The target was Topoisomerase II: MRMTASLLMANPRDEEEDDMALLCCHGTAGEMFLMTRFPDEEELEITLGEEPYLLRDLKVTLSAKRLLVEVAARDADVFGGDDVLEIEHASDGADRAEIEETLRILLAGVGTLEIN

The starting nanobody, numbered sequentially along its chain, was: EVQLVESGGGLVQPGGSLRLSCAASGFSVSQSLVGWFRQAPGQEREFVALIIGIKGATDYSDSAKGRFTISRDNAKNTVYLQMNSLKPEDTGVYFCAAILLVPSRLGHGPFAYWGQGTQVTVSS

Computed backbone of the complex, before any changes:
Amino acid sequence: MRMTASLLMANPRDEEEDDMALLCCHGTAGEMFLMTRFPDEEELEITLGEEPYLLRDLKVTLSAKRLLVEVAARDADVFGGDDVLEIEHASDGADRAEIEETLRILLAGVGTLEIN
Amino acid sequence: EVQLVESGGGLVQPGGSLRLSCAASGFSVSQSLVGWFRQAPGQEREFVALIIGIKGATDYSDSAKGRFTISRDNAKNTVYLQMNSLKPEDTGVYFCAAILLVPSRLGHGPFAYWGQGTQVTVSS
Repeated sequence: MRMTASLLMANPRDEEEDDMALLCCHGTAGEMFLMTRFPDEEELEITLGEEPYLLRDLKVTLSAKRLLVEVAARDADVFGGDDVLEIEHASDGADRAEIEETLRILLAGVGTLEIN
Repeated sequence: EVQLVESGGGLVQPGGSLRLSCAASGFSVSQSLVGWFRQAPGQEREFVALIIGIKGATDYSDSAKGRFTISRDNAKNTVYLQMNSLKPEDTGVYFCAAILLVPSRLGHGPFAYWGQGTQVTVSS
């Protein structure tokens, strides 16, 4: 599955929501993608459209122009039968750094992060 | 109870301006994604603008860029859409919609909350 981010936003610690980490992407075709996780929980929630999934064993790759989210084949329903979501983005500088920090928090102990 | 109430629509000449308001209750607009959508007769509802999260990051459709500005007043829990340089093509019902940025176990999923809509008519 592919989408192009018109907005890619991250918050490593939402103090008003019990320090929840959150990544949110709005796509140019109106797509919504969310990743959420509370501190000290071993669960990552991913939402695309209206259906949430609690996932483990995923791989996320962040590069200059792409964010890849790869799930296990058993979890492909989250992306409508595909095991990968590819997000094209243009985040850089401080925004890129905040996204990196947030992804490290989201994936700690539940997945892998590659930063290129 | 989550509610979104739009106001500020009306009849305006081409080139004119309108300011739409979306008064929210039952959740905090600063902790949410709030967006404006519009629907012309016989057409699908389309995205116009959004504002998201504590930082108030914004995004616009191609048709809104440069003419419309989304903003919010957290103290009034209200989101605004300033529409300038209005064209007949902007005519339609404008809806406010919200996503609460919380895990689904604590709230409901994306764009689960819609206002009733406010009519905007751009005509000479």

Every structure and effect described here came from comparing computer predictions of the complex, not from measurement.

The first design carried Asp59→Asn in the binder's CDR2 and was predicted to destabilize the complex severely. Asp59 had hydrogen-bonded to target Ser6 and His26 and rested against Leu7, but with asparagine the binder could not be placed reliably. Since the two side chains have nearly the same shape, the negative charge or the ability to accept hydrogen bonds probably mattered.

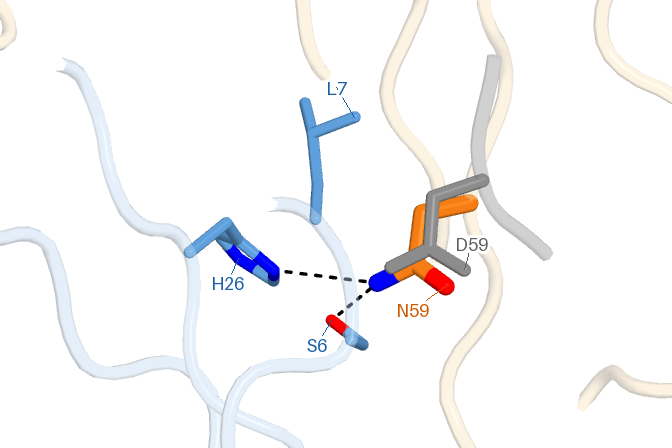
Asp59→Asn is shown with target Ser6, Leu7 and His26, with the old side chain gray, the new one orange and target residues blue. In every panel, a dashed line is a polar contact in that particular model; the discussion ignores those that don't recur across predictions.

Ile52→Phe, also in CDR2, gave a much poorer predicted binder. Isoleucine had lain against a nonpolar patch formed by target Leu7, Met9 and Cys24. The variant had no trustworthy binding geometry, perhaps because a rigid aromatic ring needed more room than the patch offered.

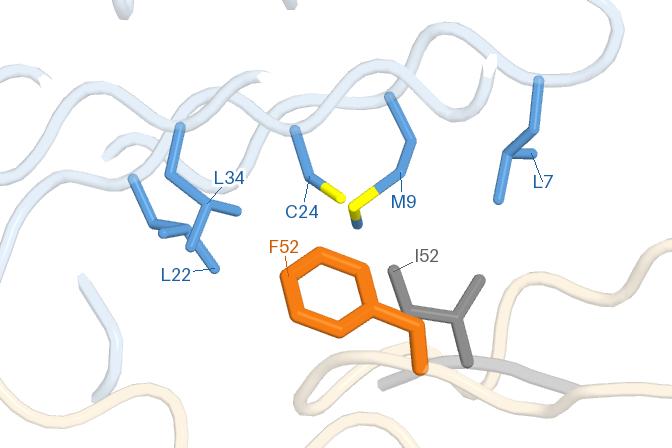
Ile52→Phe is shown with target Leu7, Met9, Leu22, Cys24 and Leu34.

The predicted effect of Asp59→Ser was negative, though less so than that of asparagine. The binder's placement was again uncertain. Serine can form hydrogen bonds, but its short, uncharged side chain may have been a poor substitute for aspartate beside target Ser6 and His26.

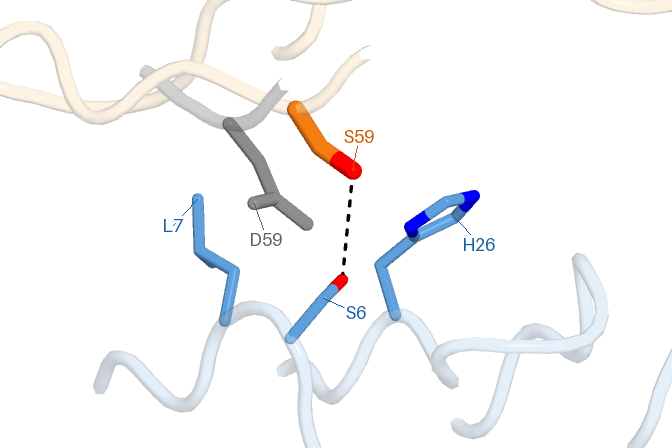
Asp59→Ser appears beside target Ser6, Leu7 and His26.

In CDR3, Pro110→Leu was predicted to be neutral. Proline had touched target Glu50, whereas leucine lay against target Leu34 and Thr47. One set of contacts apparently made up for the other, and the working design kept proline.

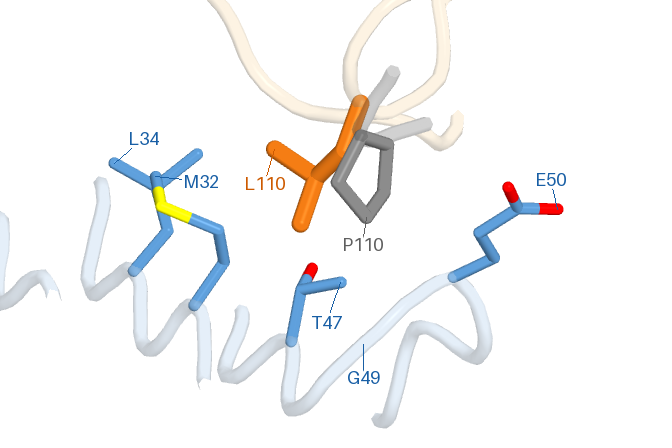
Target Met32, Leu34, Thr47, Gly49 and Glu50 are drawn around Pro110→Leu.

Asp59→Thr was predicted to be strongly deleterious. No dependable arrangement emerged to replace the hydrogen bonds to target Ser6 and His26. Like serine, threonine offers a neutral hydroxyl in place of a carboxylate, and its branched shape may have been a further handicap.

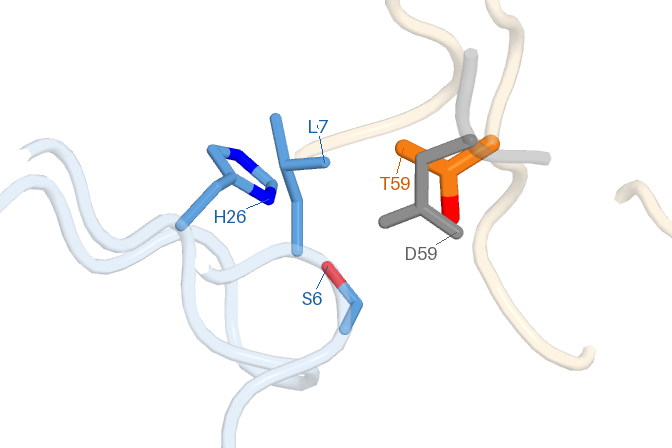
Asp59→Thr is shown with target Ser6, Leu7 and His26.

Leu50→Arg, in CDR2, had a large negative predicted effect. Leucine had leaned on target His26, a residue also contacted by binder Phe47 and Asp59. The variant's pose was unresolved, but a long, charged side chain would plausibly be costly to bury at this spot.

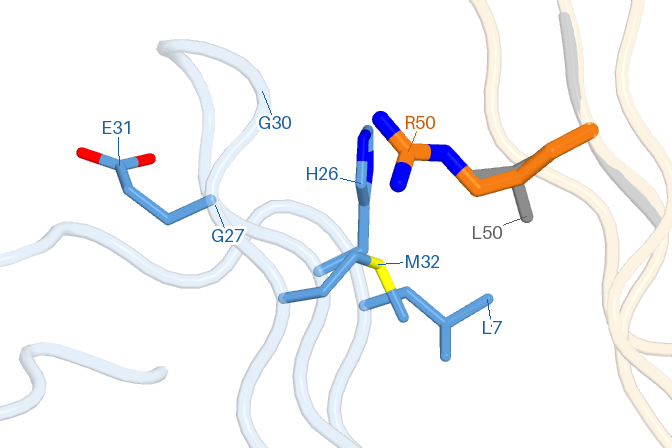
Leu50→Arg is overlaid on the working design's pose, near target Leu7, His26, Glu31 and Met32.

With Leu50→Gln, the design was likewise a far poorer predicted binder, and it found no convincing position on the target. Glutamine is uncharged and nearer to leucine in size, so arginine's charge could not explain both results. The contact with target His26 seemed to call for a nonpolar side chain here.

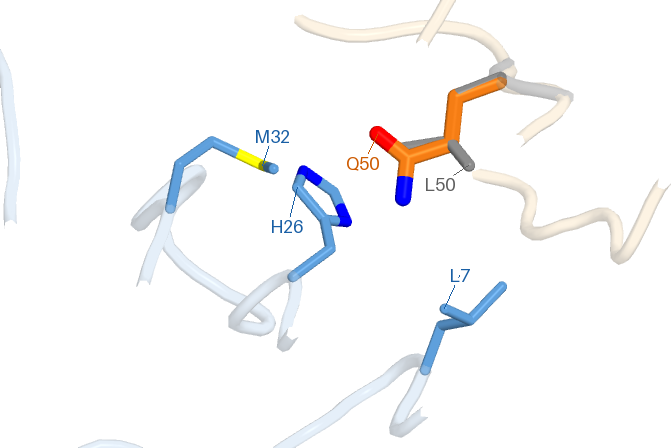
Leu50→Gln is overlaid on the working design's pose, beside target Leu7, His26 and Met32.

Asp59→Leu was predicted to destabilize the complex greatly, and it left the binding mode in doubt. Leucine might have suited neighbouring target Leu7, but its side chain cannot hydrogen-bond to Ser6 or His26. This suggested that those polar interactions were aspartate's main contribution.

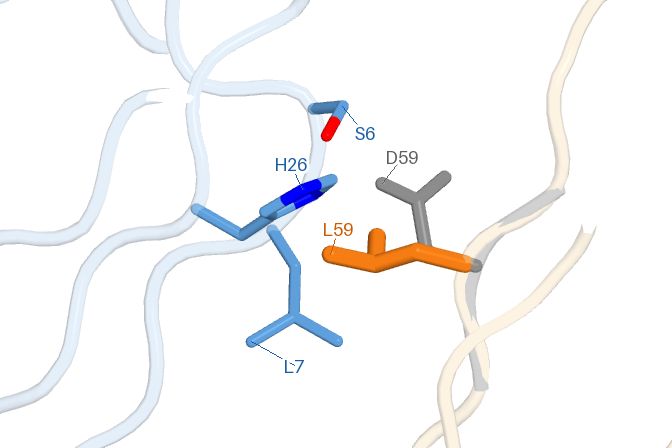
Asp59→Leu is superimposed on the working design's pose, with target Ser6, Leu7 and His26.

The CDR3 edit Ile99→Gln left predicted stability essentially unchanged. Neither residue made a consistent contact with the target in these designs, which may be why the change in polarity was tolerated. The starting sequence remained the working design.

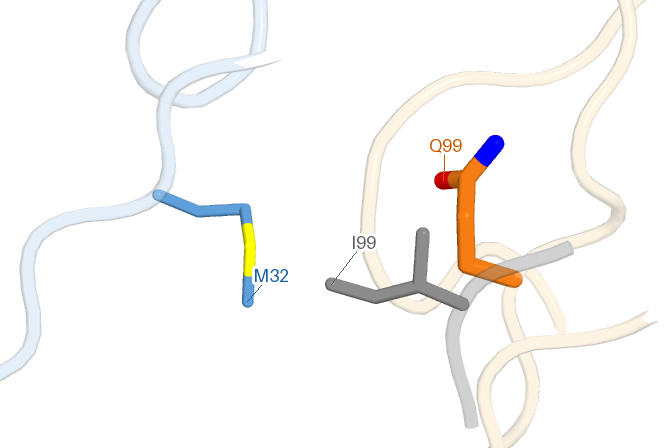
Ile99→Gln is shown with target Met32.

Leu33→Ile, in CDR1, was predicted to be highly beneficial. Both isomers sat against target Met32, so the local contacts did not explain the gain. Elsewhere, binder Lys55 gained a hydrogen bond to the backbone of target Ala10 and a contact with Asn11, and the backbones of binder Gly109 and target Glu50 became hydrogen-bonded. Binder Gln31 lost its packing against target Glu16. Branching closer to the backbone may have subtly changed how the nanobody was seated. Ile33 joined the working design.

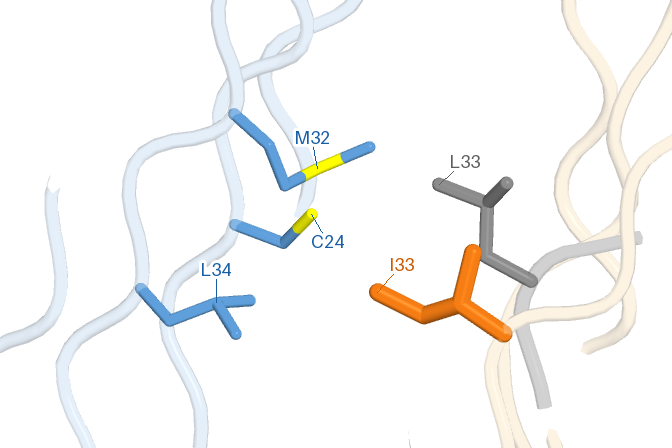
Leu33→Ile appears with target Cys24, Met32 and Leu34.

On that background, Ile54→Asp in CDR2 had no appreciable predicted effect. Isoleucine had touched target Glu16, while aspartate hydrogen-bonded to target Asn11 but came close to the negatively charged Asp14. Repulsion may have cancelled the benefit of the new bond, and the edit was not kept.

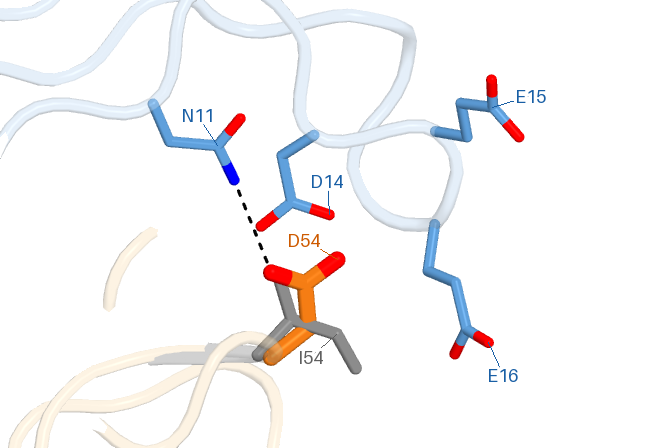
Ile54→Asp is shown with target Asn11, Asp14, Glu15 and Glu16.

Asp59→Phe made a much poorer predicted binder. In the working design, aspartate hydrogen-bonded to target Ser6 and His26 while fitting against Ser6 and Leu7. The variant could not be positioned with confidence, and its ring probably added awkward bulk as well as removing those bonds.

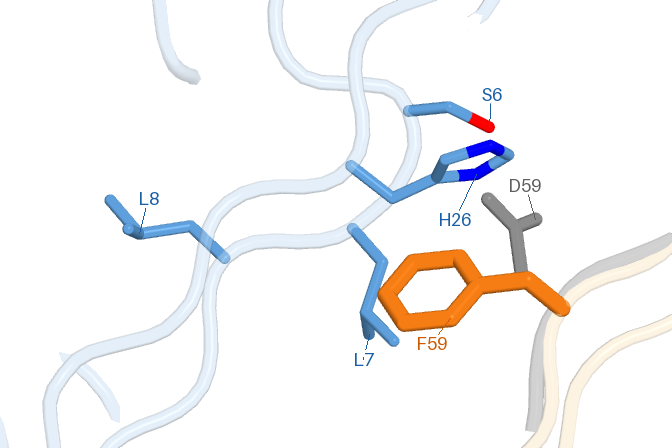
Asp59→Phe is overlaid on the working design's pose, with target Ser6, Leu7, Leu8 and His26.

For Asp59→Gln, the predicted effect was also strongly negative, with no reliable pose. Glutamine retains hydrogen-bonding groups but is longer and neutral. Together with the other substitutions here, it suggested that target Ser6 and His26 favored a carboxylate and that polarity alone was insufficient.

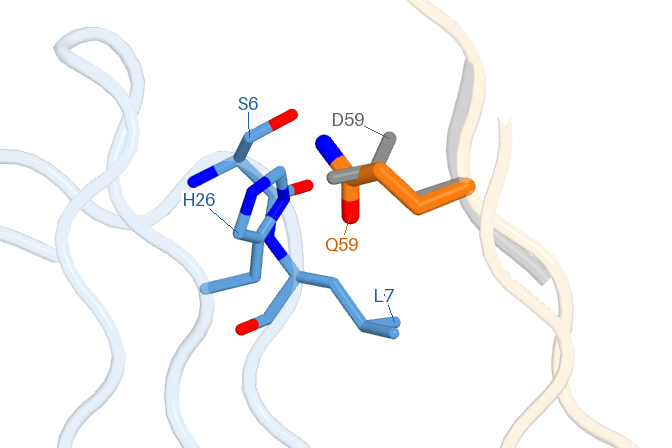
Asp59→Gln is superimposed on the working design's pose, beside target Ser6, Leu7 and His26.

Ser104→Arg, in CDR3, was predicted to stabilize the complex. Serine had contributed through a backbone hydrogen bond to target Glu45. Arginine instead lay against target Phe38 and formed a salt bridge with Glu41. Its long chain and positive tip seemed well matched to a loop bearing both aromatic and acidic residues, and the edit was carried forward.

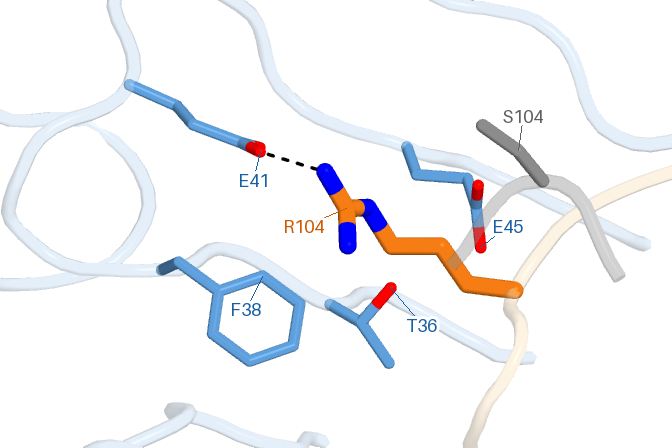
Target Thr36, Phe38, Glu41 and Glu45 are drawn around Ser104→Arg.

Nearby in CDR3, Val102→Thr was predicted to be neutral. Valine had rested against target Glu17, and the similarly shaped threonine only grazed Glu17 and Phe38. The looser contact apparently cost little, but the working design retained valine.

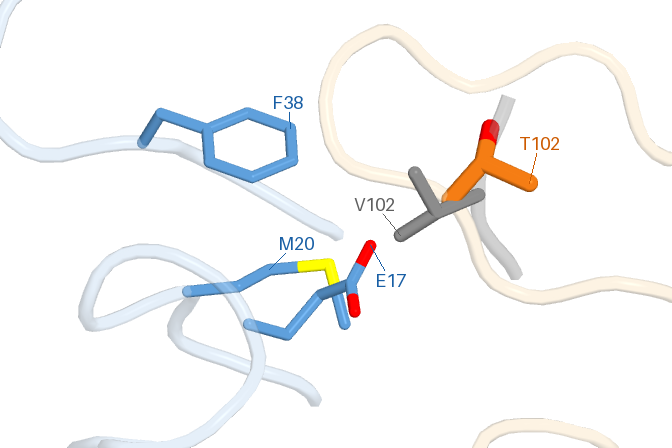
Val102→Thr appears with target Glu17, Met20 and Phe38.

Ile52→Val, in CDR2, yielded a better predicted binder. Valine kept the contacts with target Met9 and Cys24 and gave up the one with Leu7, which binder Ala57 now touched. Given the result with phenylalanine, space here was probably tight, and removing a carbon may have let the loop settle closer. The edit was kept.

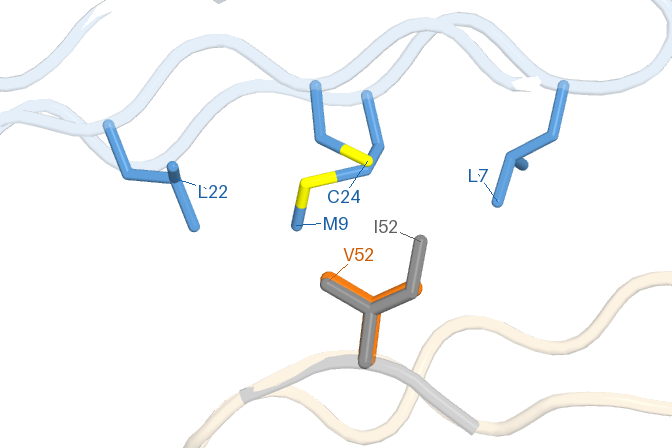
Ile52→Val is shown with target Leu7, Met9, Leu22 and Cys24.

The best design overall, Leu33→Ile/Ile52→Val/Ser104→Arg, was a far better predicted binder than the start and had a confidently modelled interface. Its sequence was: EVQLVESGGGLVQPGGSLRLSCAASGFSVSQSIVGWFRQAPGQEREFVALIVGIKGATDYSDSAKGRFTISRDNAKNTVYLQMNSLKPEDTGVYFCAAILLVPRRLGHGPFAYWGQGTQVTVSS

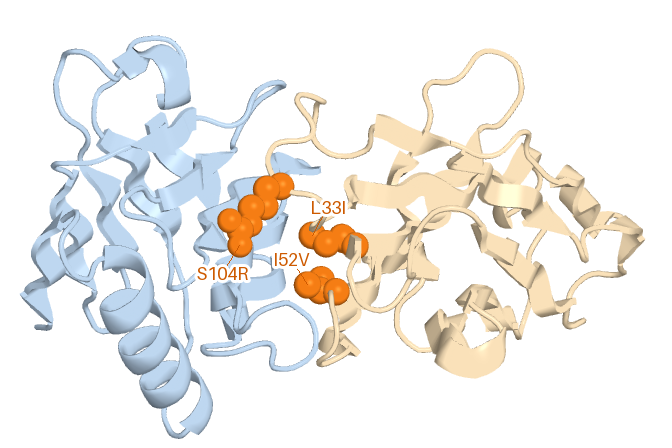
The whole final complex is shown with the target pale blue, the binder pale orange and the side chains that differ from the start as orange spheres.

Against this target, the predictions favored compact nonpolar side chains facing its strands: binder Ile33 on target Met32, Leu50 on target His26, and Val52 on target Met9 and Cys24. Beside them they favored aspartate at binder position 59, hydrogen-bonded to target Ser6 and His26, where every replacement tried was predicted to be deleterious. Positive charge suited the acidic surroundings, with binder Arg104 pairing with target Asp40 and Glu41 in the final complex, and the unedited Lys55 pairing with target Glu98.

Binder positions 54, 99, 102 and 110 each tolerated the one edit tried, without predicted gain. The predictions argued against losing the carboxylate at 59, placing a polar or charged residue at 50, or adding aromatic bulk at 52.